Nanobody design against a PemK-like plasmid maintenance toxin

The target was a PemK-like plasmid maintenance toxin from Hyphomicrobiales.

Target sequence: MLPAEIKVGHVFRYSYLWHWQHREGREEGDKDRPCLVLALVAMQEDGSPVVRVLPITHSPPSDPDDAIEIPAAVKLRLRLDGERSWIVLTESNRFAWPGPDIRPLETESGYYGPLPPSLFAAVKRRFIAIATGQAHTSTSRTA

Starting nanobody, numbered sequentially and not by an antibody scheme: DVQLVESGGGLVQPGGSLRLSCAASESIADIVVMAWYRQGPGEQRELVAVILGISDTDYADSVKGRFTISRDNAKNMVYLLMSNLRPEDTAVYYCNRSPNYPWGQGTQVTVSS

Predicted starting complex, target first:
């Protein structure tokens, strides 16, 4: 199913567009991946919410501060695959919800599920630290 | 570049309140984190308050419970409501998305009896 409502702190399936792909002129990512709903960042004039999402990847970060690894127990609860995964903190996608790039799951909610509250709090703290201490790369998605 | 103009500072007695404003020259909706910083006499600039998105906030320990950050993307404004002000809050206050971007002139807050 597709998600019916926004759930901040939840993981969903999304066609994430990496910043390097956007710089090459691409409008779509290479494949779908788990992504985290980080924040509601605006409301459009028509009442549509605008969200920012972070990608989850199997690629370990070059700098350990640039991503947070998802613990294996959390991956199991979310029914993600068994490979190590990281929530990337140095870039995001921005779009008006729901947009054309959200992908369905076989769950009733359309989400994999929530991060544990302590993990999500750590993600937010480190994202904020990066954003307020250095430039953050944001990619806007077209609807 | 987005230009930021801080205002609302002034002289206030201890225990008083002020509301600082930060006017942006263009849309801040793309800017996921906005923050207030302050710099006291002879001190380094320090982060005071941060807002992630439209409602998710955090604060330096020295101001928790006394300061409130908010933003209004439709008006391109960021606010800092300061209450129960103390002499150690005396500083020039700046808003910015990140220290890597140009700073505005700031707004002076002076807390003295």
């Amino acid at each position: 199913m597709l998600p019916a409502e926004i759930k901040v702190g939840h993981v969903f399936r999304y066609s994430y567009l990496w910043h390097w792909q956007h710089r090459e002129g691409r409008e779509e990512g290479d494949k779908d991946r788990p992504c985290l709903v980080l924040a509601l960042v605006a409301m459009q004039e028509d009442g549509s919410p605008v969200v920012r999402v972070l990608p989850i990847t199997h690629s370990p970060p070059s700098d350990p501060d640039d991503a947070i690894e998802i613990p294996a127990a959390v991956k199991l609860r979310l029914r993600l695959d068994g490979e190590r995964s990281w929530i990337v903190l140095t870039e995001s996608n921005r779009f008006a919800w729901p947009g054309p790039d959200i992908r369905p799951l076989e769950t009733e909610s359309g989400y994999y599920g929530p991060l544990p509250p302590s993990l999500f709090a750590a993600v937010k703290r480190r994202f904020i630290a990066i954003a307020t201490g250095q430039a953050h790369t944001s990619t806007s998605r077209t609807a | 570049d987005v230009q930021l103009v801080e205002s609302g500072g002034g002289l206030v007695q201890p225990g008083g309140s002020l509301r600082l404003s930060c006017a942006a020259s263009e849309s801040i909706a793309d800017i996921v984190v906005m923050a207030w910083y302050r710099q006291g006499p002879g001190e380094q600039r320090e982060l005071v308050a941060v807002i992630l998105g439209i409602s998710d906030t955090d604060y330096a320990d020295s101001v928790k419970g006394r300061f409130t950050i908010s933003r209004d993307n439709a008006k391109n404004m960021v606010y800092l409501l300061m209450s129960n002000l103390r002499p150690e809050d005396t500083a020039v206050y700046y808003c910015n998305r990140s220290p890597n971007y140009p700073w505005g002139q700031g707004t002076q807050v002076t807390v003295s009896s």

All structures and outcomes here were computed, and none was measured.

Round 1 changed binder Ser98 to Asn, with no predicted change in binding. In CDR3, serine had only grazed target Ala131 and Gln134. The longer asparagine rested against Ala131 and hydrogen bonded to its backbone, while elsewhere binder Asp30 lost its packing against target Arg94. The gain and the loss may have offset each other.

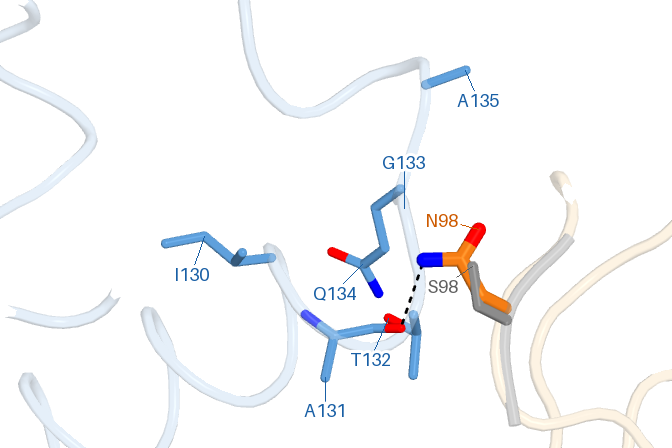
Ser98 to Asn beside target Ala131, Thr132 and Gln134, with the old side chain gray, the new one orange and target residues blue. The close-ups each come from a single predicted structure, whose polar contacts are dashed; the description keeps to bonds found in a majority of the models.

In round 2, after binder Val33 to Phe, predicted binding to the target was reduced. This CDR1 valine had lain against Phe127 and Ala131 on a target helix, and the variant could not be placed reliably on the target. An aromatic ring was probably too large for the space that the compact valine occupied.

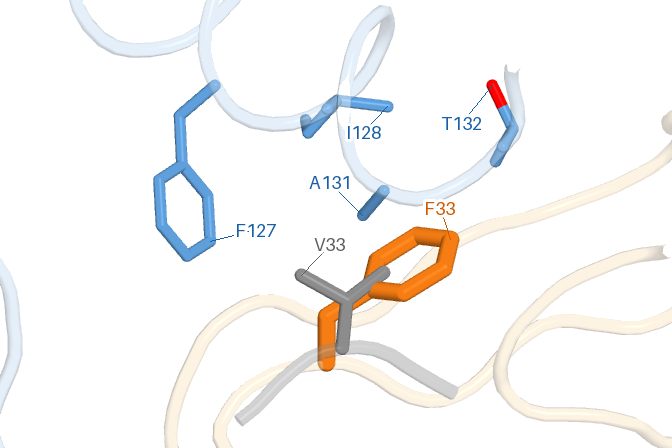
Val33 to Phe, with target Phe127, Ile128, Ala131 and Thr132.

Round 3 combined binder Leu52 to Ile, Pro99 to Ala and Asn100 to Trp, and the modelled grip loosened. In the parent, the best design so far, CDR2 Leu52 contacted target Leu38, Lys124, Phe127 and Ile128. In CDR3, Pro99 leaned on target Thr132, and Asn100 hardly reached target Gln134. No dependable complex emerged for the variant. Isoleucine branches closer to the backbone than leucine and may have fitted less well, but either CDR3 replacement could also have been responsible.

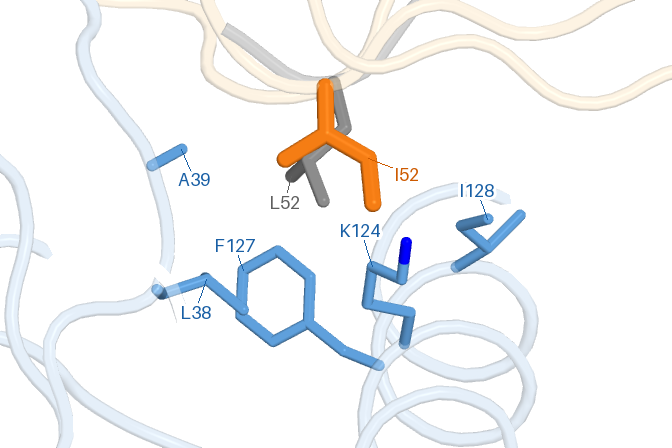
Leu52 to Ile among target Leu38, Lys124, Phe127 and Ile128.

Round 4 changed binder Ile31 to Glu, Ala35 to Asn and Asp56 to Trp, giving a far worse predicted binder. In CDR1, Ile31 had made no consistent target contact and Ala35 had just brushed target Thr132. CDR2 Asp56 had lain against target Lys124 and formed a salt bridge with it. The variant's position was uncertain. Tryptophan cannot keep that charge pair, although the two new polar side chains might also have unsettled CDR1.

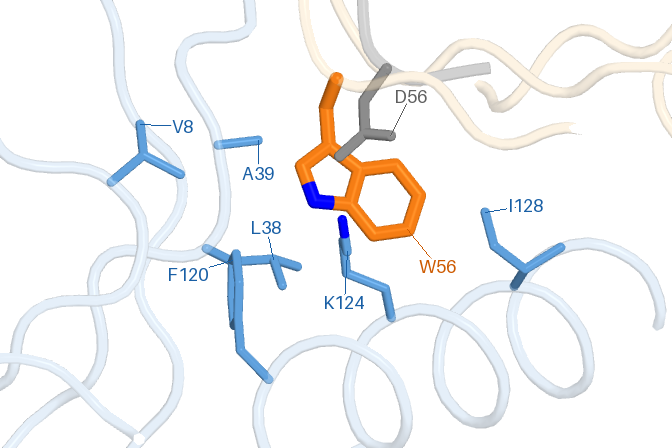
Asp56 to Trp, with target Leu38, Phe120, Lys124 and Ile128.

After binder Leu52 to Gly in round 5, computed binding fell sharply. Leucine had bridged Leu38 on a target strand and Lys124, Phe127 and Ile128 on the helix. Glycine has no side chain to cover this largely nonpolar patch, and no convincing binding mode remained. As the only replacement in the round, it pointed to Leu52 as an anchor, though added backbone flexibility may have contributed.

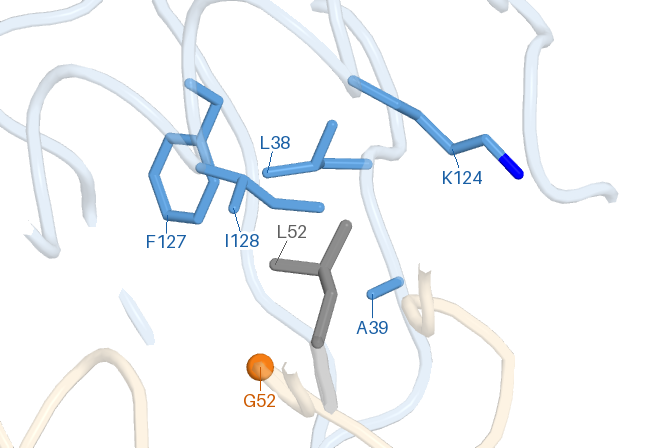
Leu52 to Gly, shown with target Leu38, Ala39, Lys124, Phe127 and Ile128.

Round 6 changed binder Ser98 to Leu, and the predicted grip loosened greatly. Serine's light contact with target Ala131 and Gln134 gave way to a complex too uncertain to interpret. Since the similarly sized asparagine had been tolerated, bulk alone seemed an unlikely cause. The site may have favored a polar group next to the target backbone, which leucine cannot offer.

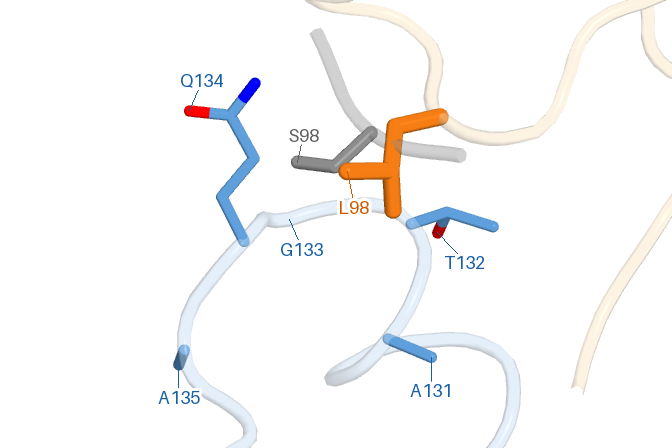
Ser98 to Leu beside the target stretch from Ala131 to Ala135.

Round 7 brought together binder Val32 to Ile, Ile54 to Leu and Ser98 to Asn, yielding a better predicted binder. In CDR1, Ile32 kept valine's contacts with target Arg52 and Phe127 and also reached target Val41. In CDR2, Leu54 preserved the backbone-to-backbone hydrogen bond with target Leu40 and the packing against Leu40 and Val41, and extended to Ala42 on the same strand. Binder Asn98 again bonded to the backbone of target Ala131.

Because Asn98 alone had made no clear difference, fuller nonpolar coverage of the strand was a plausible source of the gain, though the replacements may have depended on one another. All three were carried forward in the new parent.

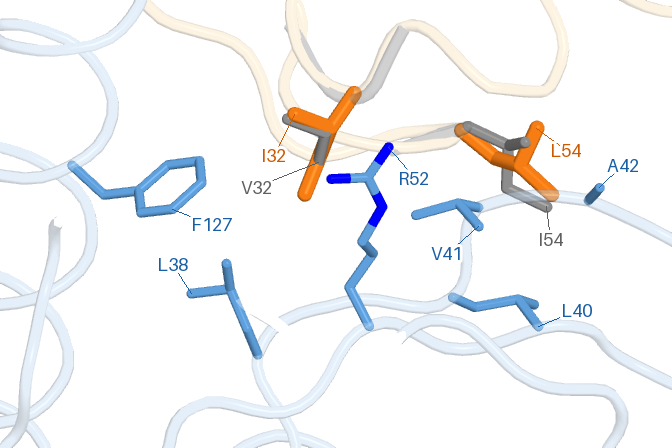
Ile54 to Leu and Val32 to Ile, with target Leu40, Val41, Ala42, Arg52 and Phe127.

In round 8, after binder Leu52 to Asn, expected binding was much reduced. Leucine had nestled among target Leu38, Lys124, Phe127 and Ile128, whereas the variant found no well-defined place on the target. Asparagine is close to leucine in size, but its amide is costly to bury without hydrogen bond partners. Together with the glycine result, this suggested that the position needed hydrophobic bulk.

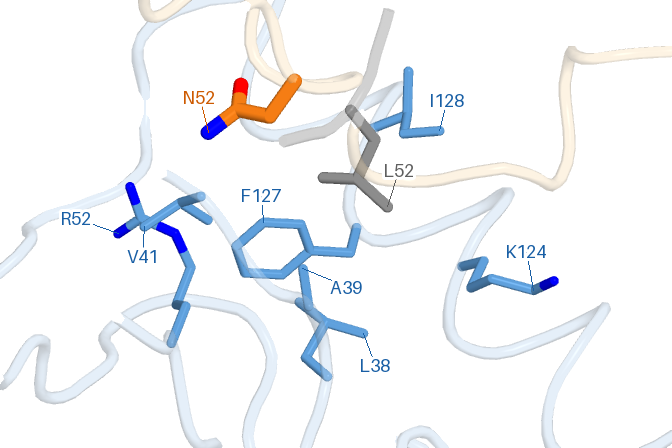
Leu52 to Asn among target Leu38, Val41, Lys124, Phe127 and Ile128.

Round 9 changed binder Ile31 to Trp, Gly53 to Phe and Asn98 to Trp, and the computed grip became far looser. Ile31 had no lasting target contact, CDR2 Gly53 had skimmed target Ala39, Leu40 and Val41, and Asn98 had bonded to target Ala131. The new contacts could not be established. A ring at position 53 might have crowded the strand, and Trp98 removed the bonding amide, but the effects could not be separated.

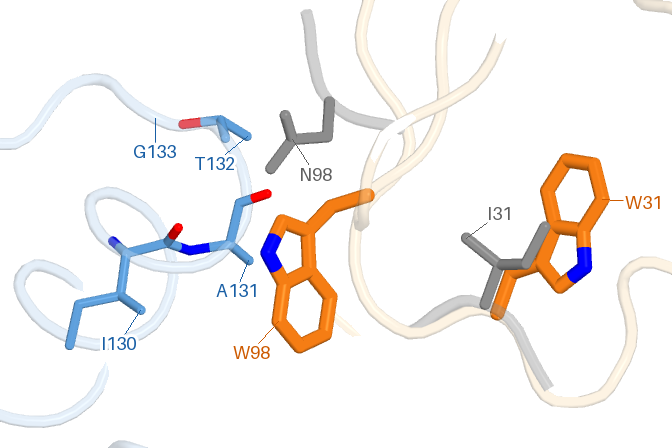
Asn98 to Trp and Ile31 to Trp, with the variant laid onto the parent's pose and target Ile130 to Gly133 drawn.

Round 10 tried binder Ile31 to Phe, Gly53 to Val and Leu54 to Glu, producing a much poorer predicted binder with no trustworthy pose. Ile31 had no steady contact to lose, but Gly53 and Leu54 had faced the target strand from Ala39 to Ala42. Glutamate would bring a charge to that nonpolar surface, and valine cannot readily adopt some backbone angles open to glycine. Either could have disturbed the backbone hydrogen bond to target Leu40.

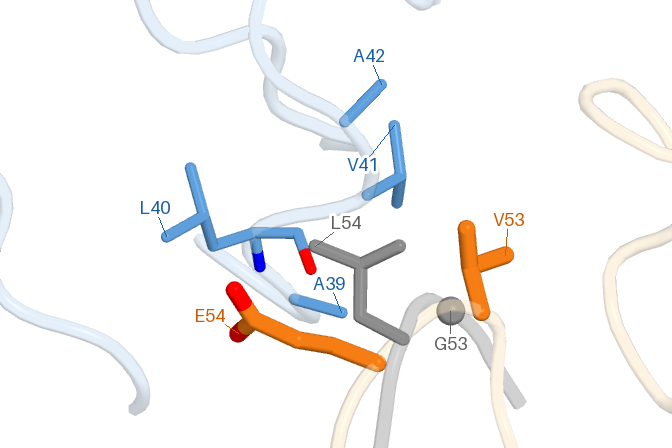
Leu54 to Glu and Gly53 to Val, with target Ala39, Leu40, Val41 and Ala42.

After binder Ile32 to Gln, Val33 to Met and Leu54 to Met in round 11, modelled binding dropped steeply. In the parent, Ile32 had touched target Val41, Arg52 and Phe127, Val33 had met the helix, and Leu54 had covered target Leu40 to Ala42. The variant's placement was unresolved. Exchanging three branched hydrophobic side chains for more flexible ones, one of them polar, may have spoiled a close fit.

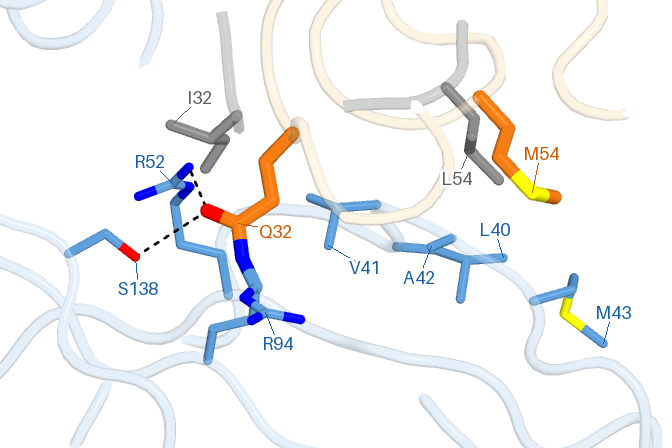
Ile32 to Gln and Leu54 to Met, with target Leu40 to Met43, Arg52 and Arg94.

Round 12 changed binder Pro99 to Ile, and the predicted grip tightened greatly. Proline had simply rested on target Thr132. Isoleucine formed a backbone-to-backbone hydrogen bond with that residue and lay against Gly133 and Gln134 in the target loop beyond the helix. Binder Val33 also gained contacts with target Ile128 and Thr132.

Proline lacks a backbone NH and restricts the chain's shape, so replacing it probably let CDR3 pair with the end of the helix and settle the neighboring surface more closely. This variant became the parent.

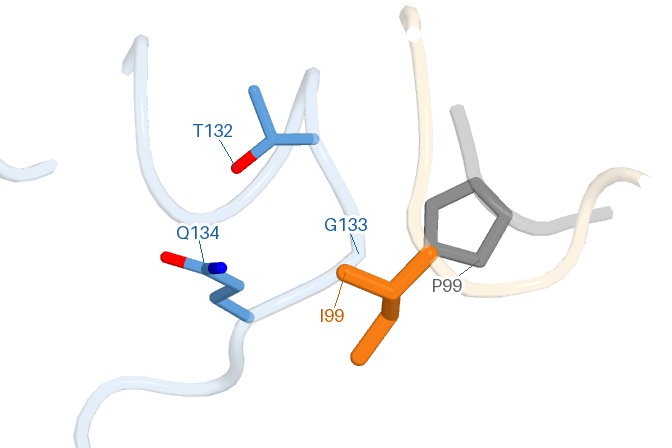
Pro99 to Ile beside target Thr132, Gly133 and Gln134.

Round 13 combined binder Leu52 to Met, Leu54 to Glu and Asn98 to Ser, making a far weaker binder in the prediction. The leucines had covered the target's helix and strand, while Asn98 had bonded to target Ala131 and by now also touched Thr132. No reliable arrangement was found for the variant. Methionine kept position 52 hydrophobic but altered its shape, and serine gave up the amide. Glu54 had also appeared in round 10, which made it a suspect, though neither round isolated it.

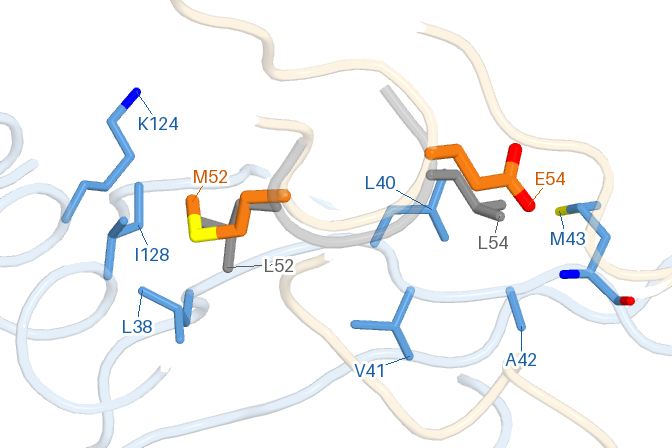
Leu52 to Met and Leu54 to Glu, with target Leu38, Leu40, Val41, Ala42, Lys124 and Ile128.

In round 14, after binder Val50 to Tyr, Ile99 to Thr and Asn100 to Leu, predicted binding was greatly reduced. In CDR2, Tyr50 contacted target Ile128 as valine had. Thr99 kept the backbone pairing with target Thr132 and added a hydrogen bond to that residue's backbone, but lost isoleucine's packing against Gly133 and Gln134. Leu100 lay against target Gln134, whereas asparagine had only grazed Gly133. Binder Val33 lost its contact with target Ala131.

These mixed changes did not readily explain so large a drop. The bulky tyrosine may have shifted the helix contact, or the lost loop packing may have mattered.

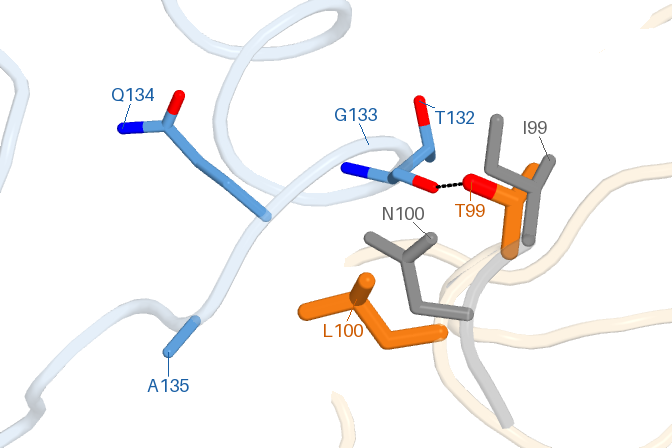
Ile99 to Thr and Asn100 to Leu beside target Thr132 to Ala135.

Round 15 changed binder Asp30 to Tyr, Leu52 to Asp and Asn98 to Ala, and the modelled grip slackened severely, leaving no credible pose. CDR1 Asp30 had formed a salt bridge with target Arg94 and, through its backbone, a hydrogen bond to target Arg52. Tyrosine removed the charge, and alanine removed the amide that had bonded to target Ala131. Given the earlier single replacements of Leu52, a carboxylate facing target Leu38, Phe127 and Ile128 was a likely contributor, though its share was unknown.

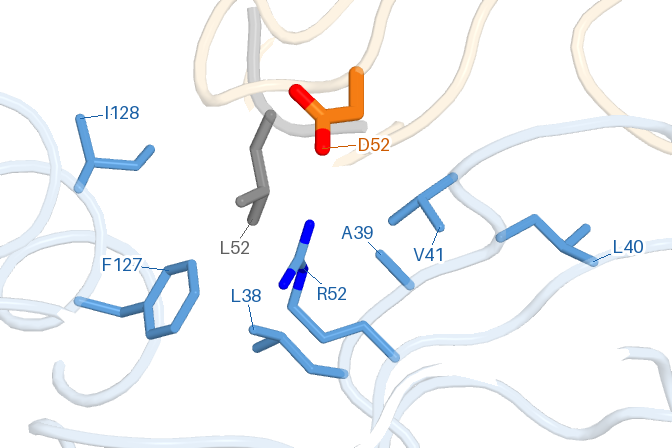
Leu52 to Asp, with target Leu38 to Val41, Arg52, Phe127 and Ile128.

Round 16 tried binder Asp56 to Trp, Arg97 to Asn and Ile99 to Thr, giving a worse predicted binder. Trp56 lay against target Lys124 and Ile128 but gave up the salt bridge to Lys124. CDR3 position 97 stayed in only marginal contact with target Ala131 and Thr132. Thr99 lost the backbone pairing and loop packing, merely brushing target Ala131 and Gln134, while binder Asn98 switched its hydrogen bond from the backbone of Ala131 to that of Thr132. The extra nonpolar contact apparently did not make up for the lost charge pair and altered CDR3 contacts.

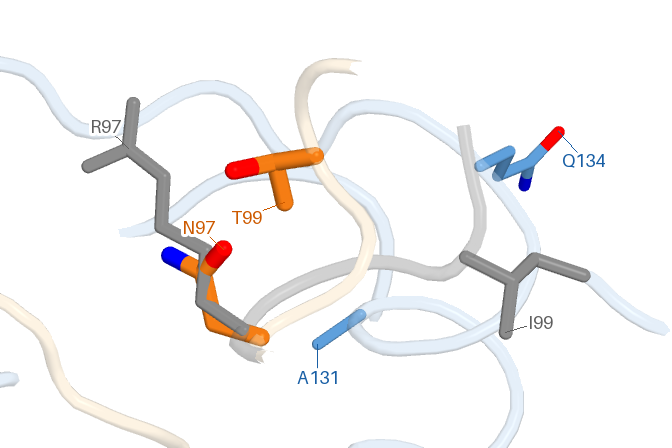
Ile99 to Thr and Arg97 to Asn, with the parent laid onto the new pose and target Ala131 and Gln134 drawn.

The best design overall came from round 12 and carried Val32 to Ile, Ile54 to Leu, Ser98 to Asn and Pro99 to Ile. It was predicted to bind far better than the starting nanobody, with a confidently modelled interface.

Final sequence: DVQLVESGGGLVQPGGSLRLSCAASESIADIIVMAWYRQGPGEQRELVAVILGLSDTDYADSVKGRFTISRDNAKNMVYLLMSNLRPEDTAVYYCNRNINYPWGQGTQVTVSS

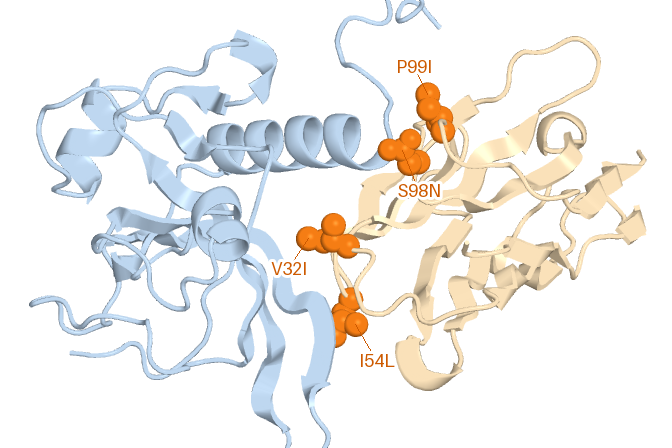
The whole final complex, with the target pale blue, the binder pale orange and the side chains that differ from the start as orange spheres.

The predictions favored closely fitted aliphatic side chains across the target's strand and helix. Binder Leu52 bridged the two, Ile32 and Leu54 extended coverage of the strand, and Val33 and Val50 met the helix. Around these, the favored design kept binder Asp30 and Asp56 paired with target Arg94 and Lys124, and framework Tyr37 hydrogen bonded to target Gln134. At the end of the helix, the predictions suited a small polar residue at binder position 98 and isoleucine at 99, the clearest single gain. Binder positions 54 and 99 also supplied backbone pairing with target Leu40 and Thr132.

The predictions disfavored glycine or asparagine at binder position 52, phenylalanine at 33 and leucine at 98. Larger residues at 53, a charge at 54 and loss of either aspartate also looked worth avoiding, although that evidence came only from combined replacements.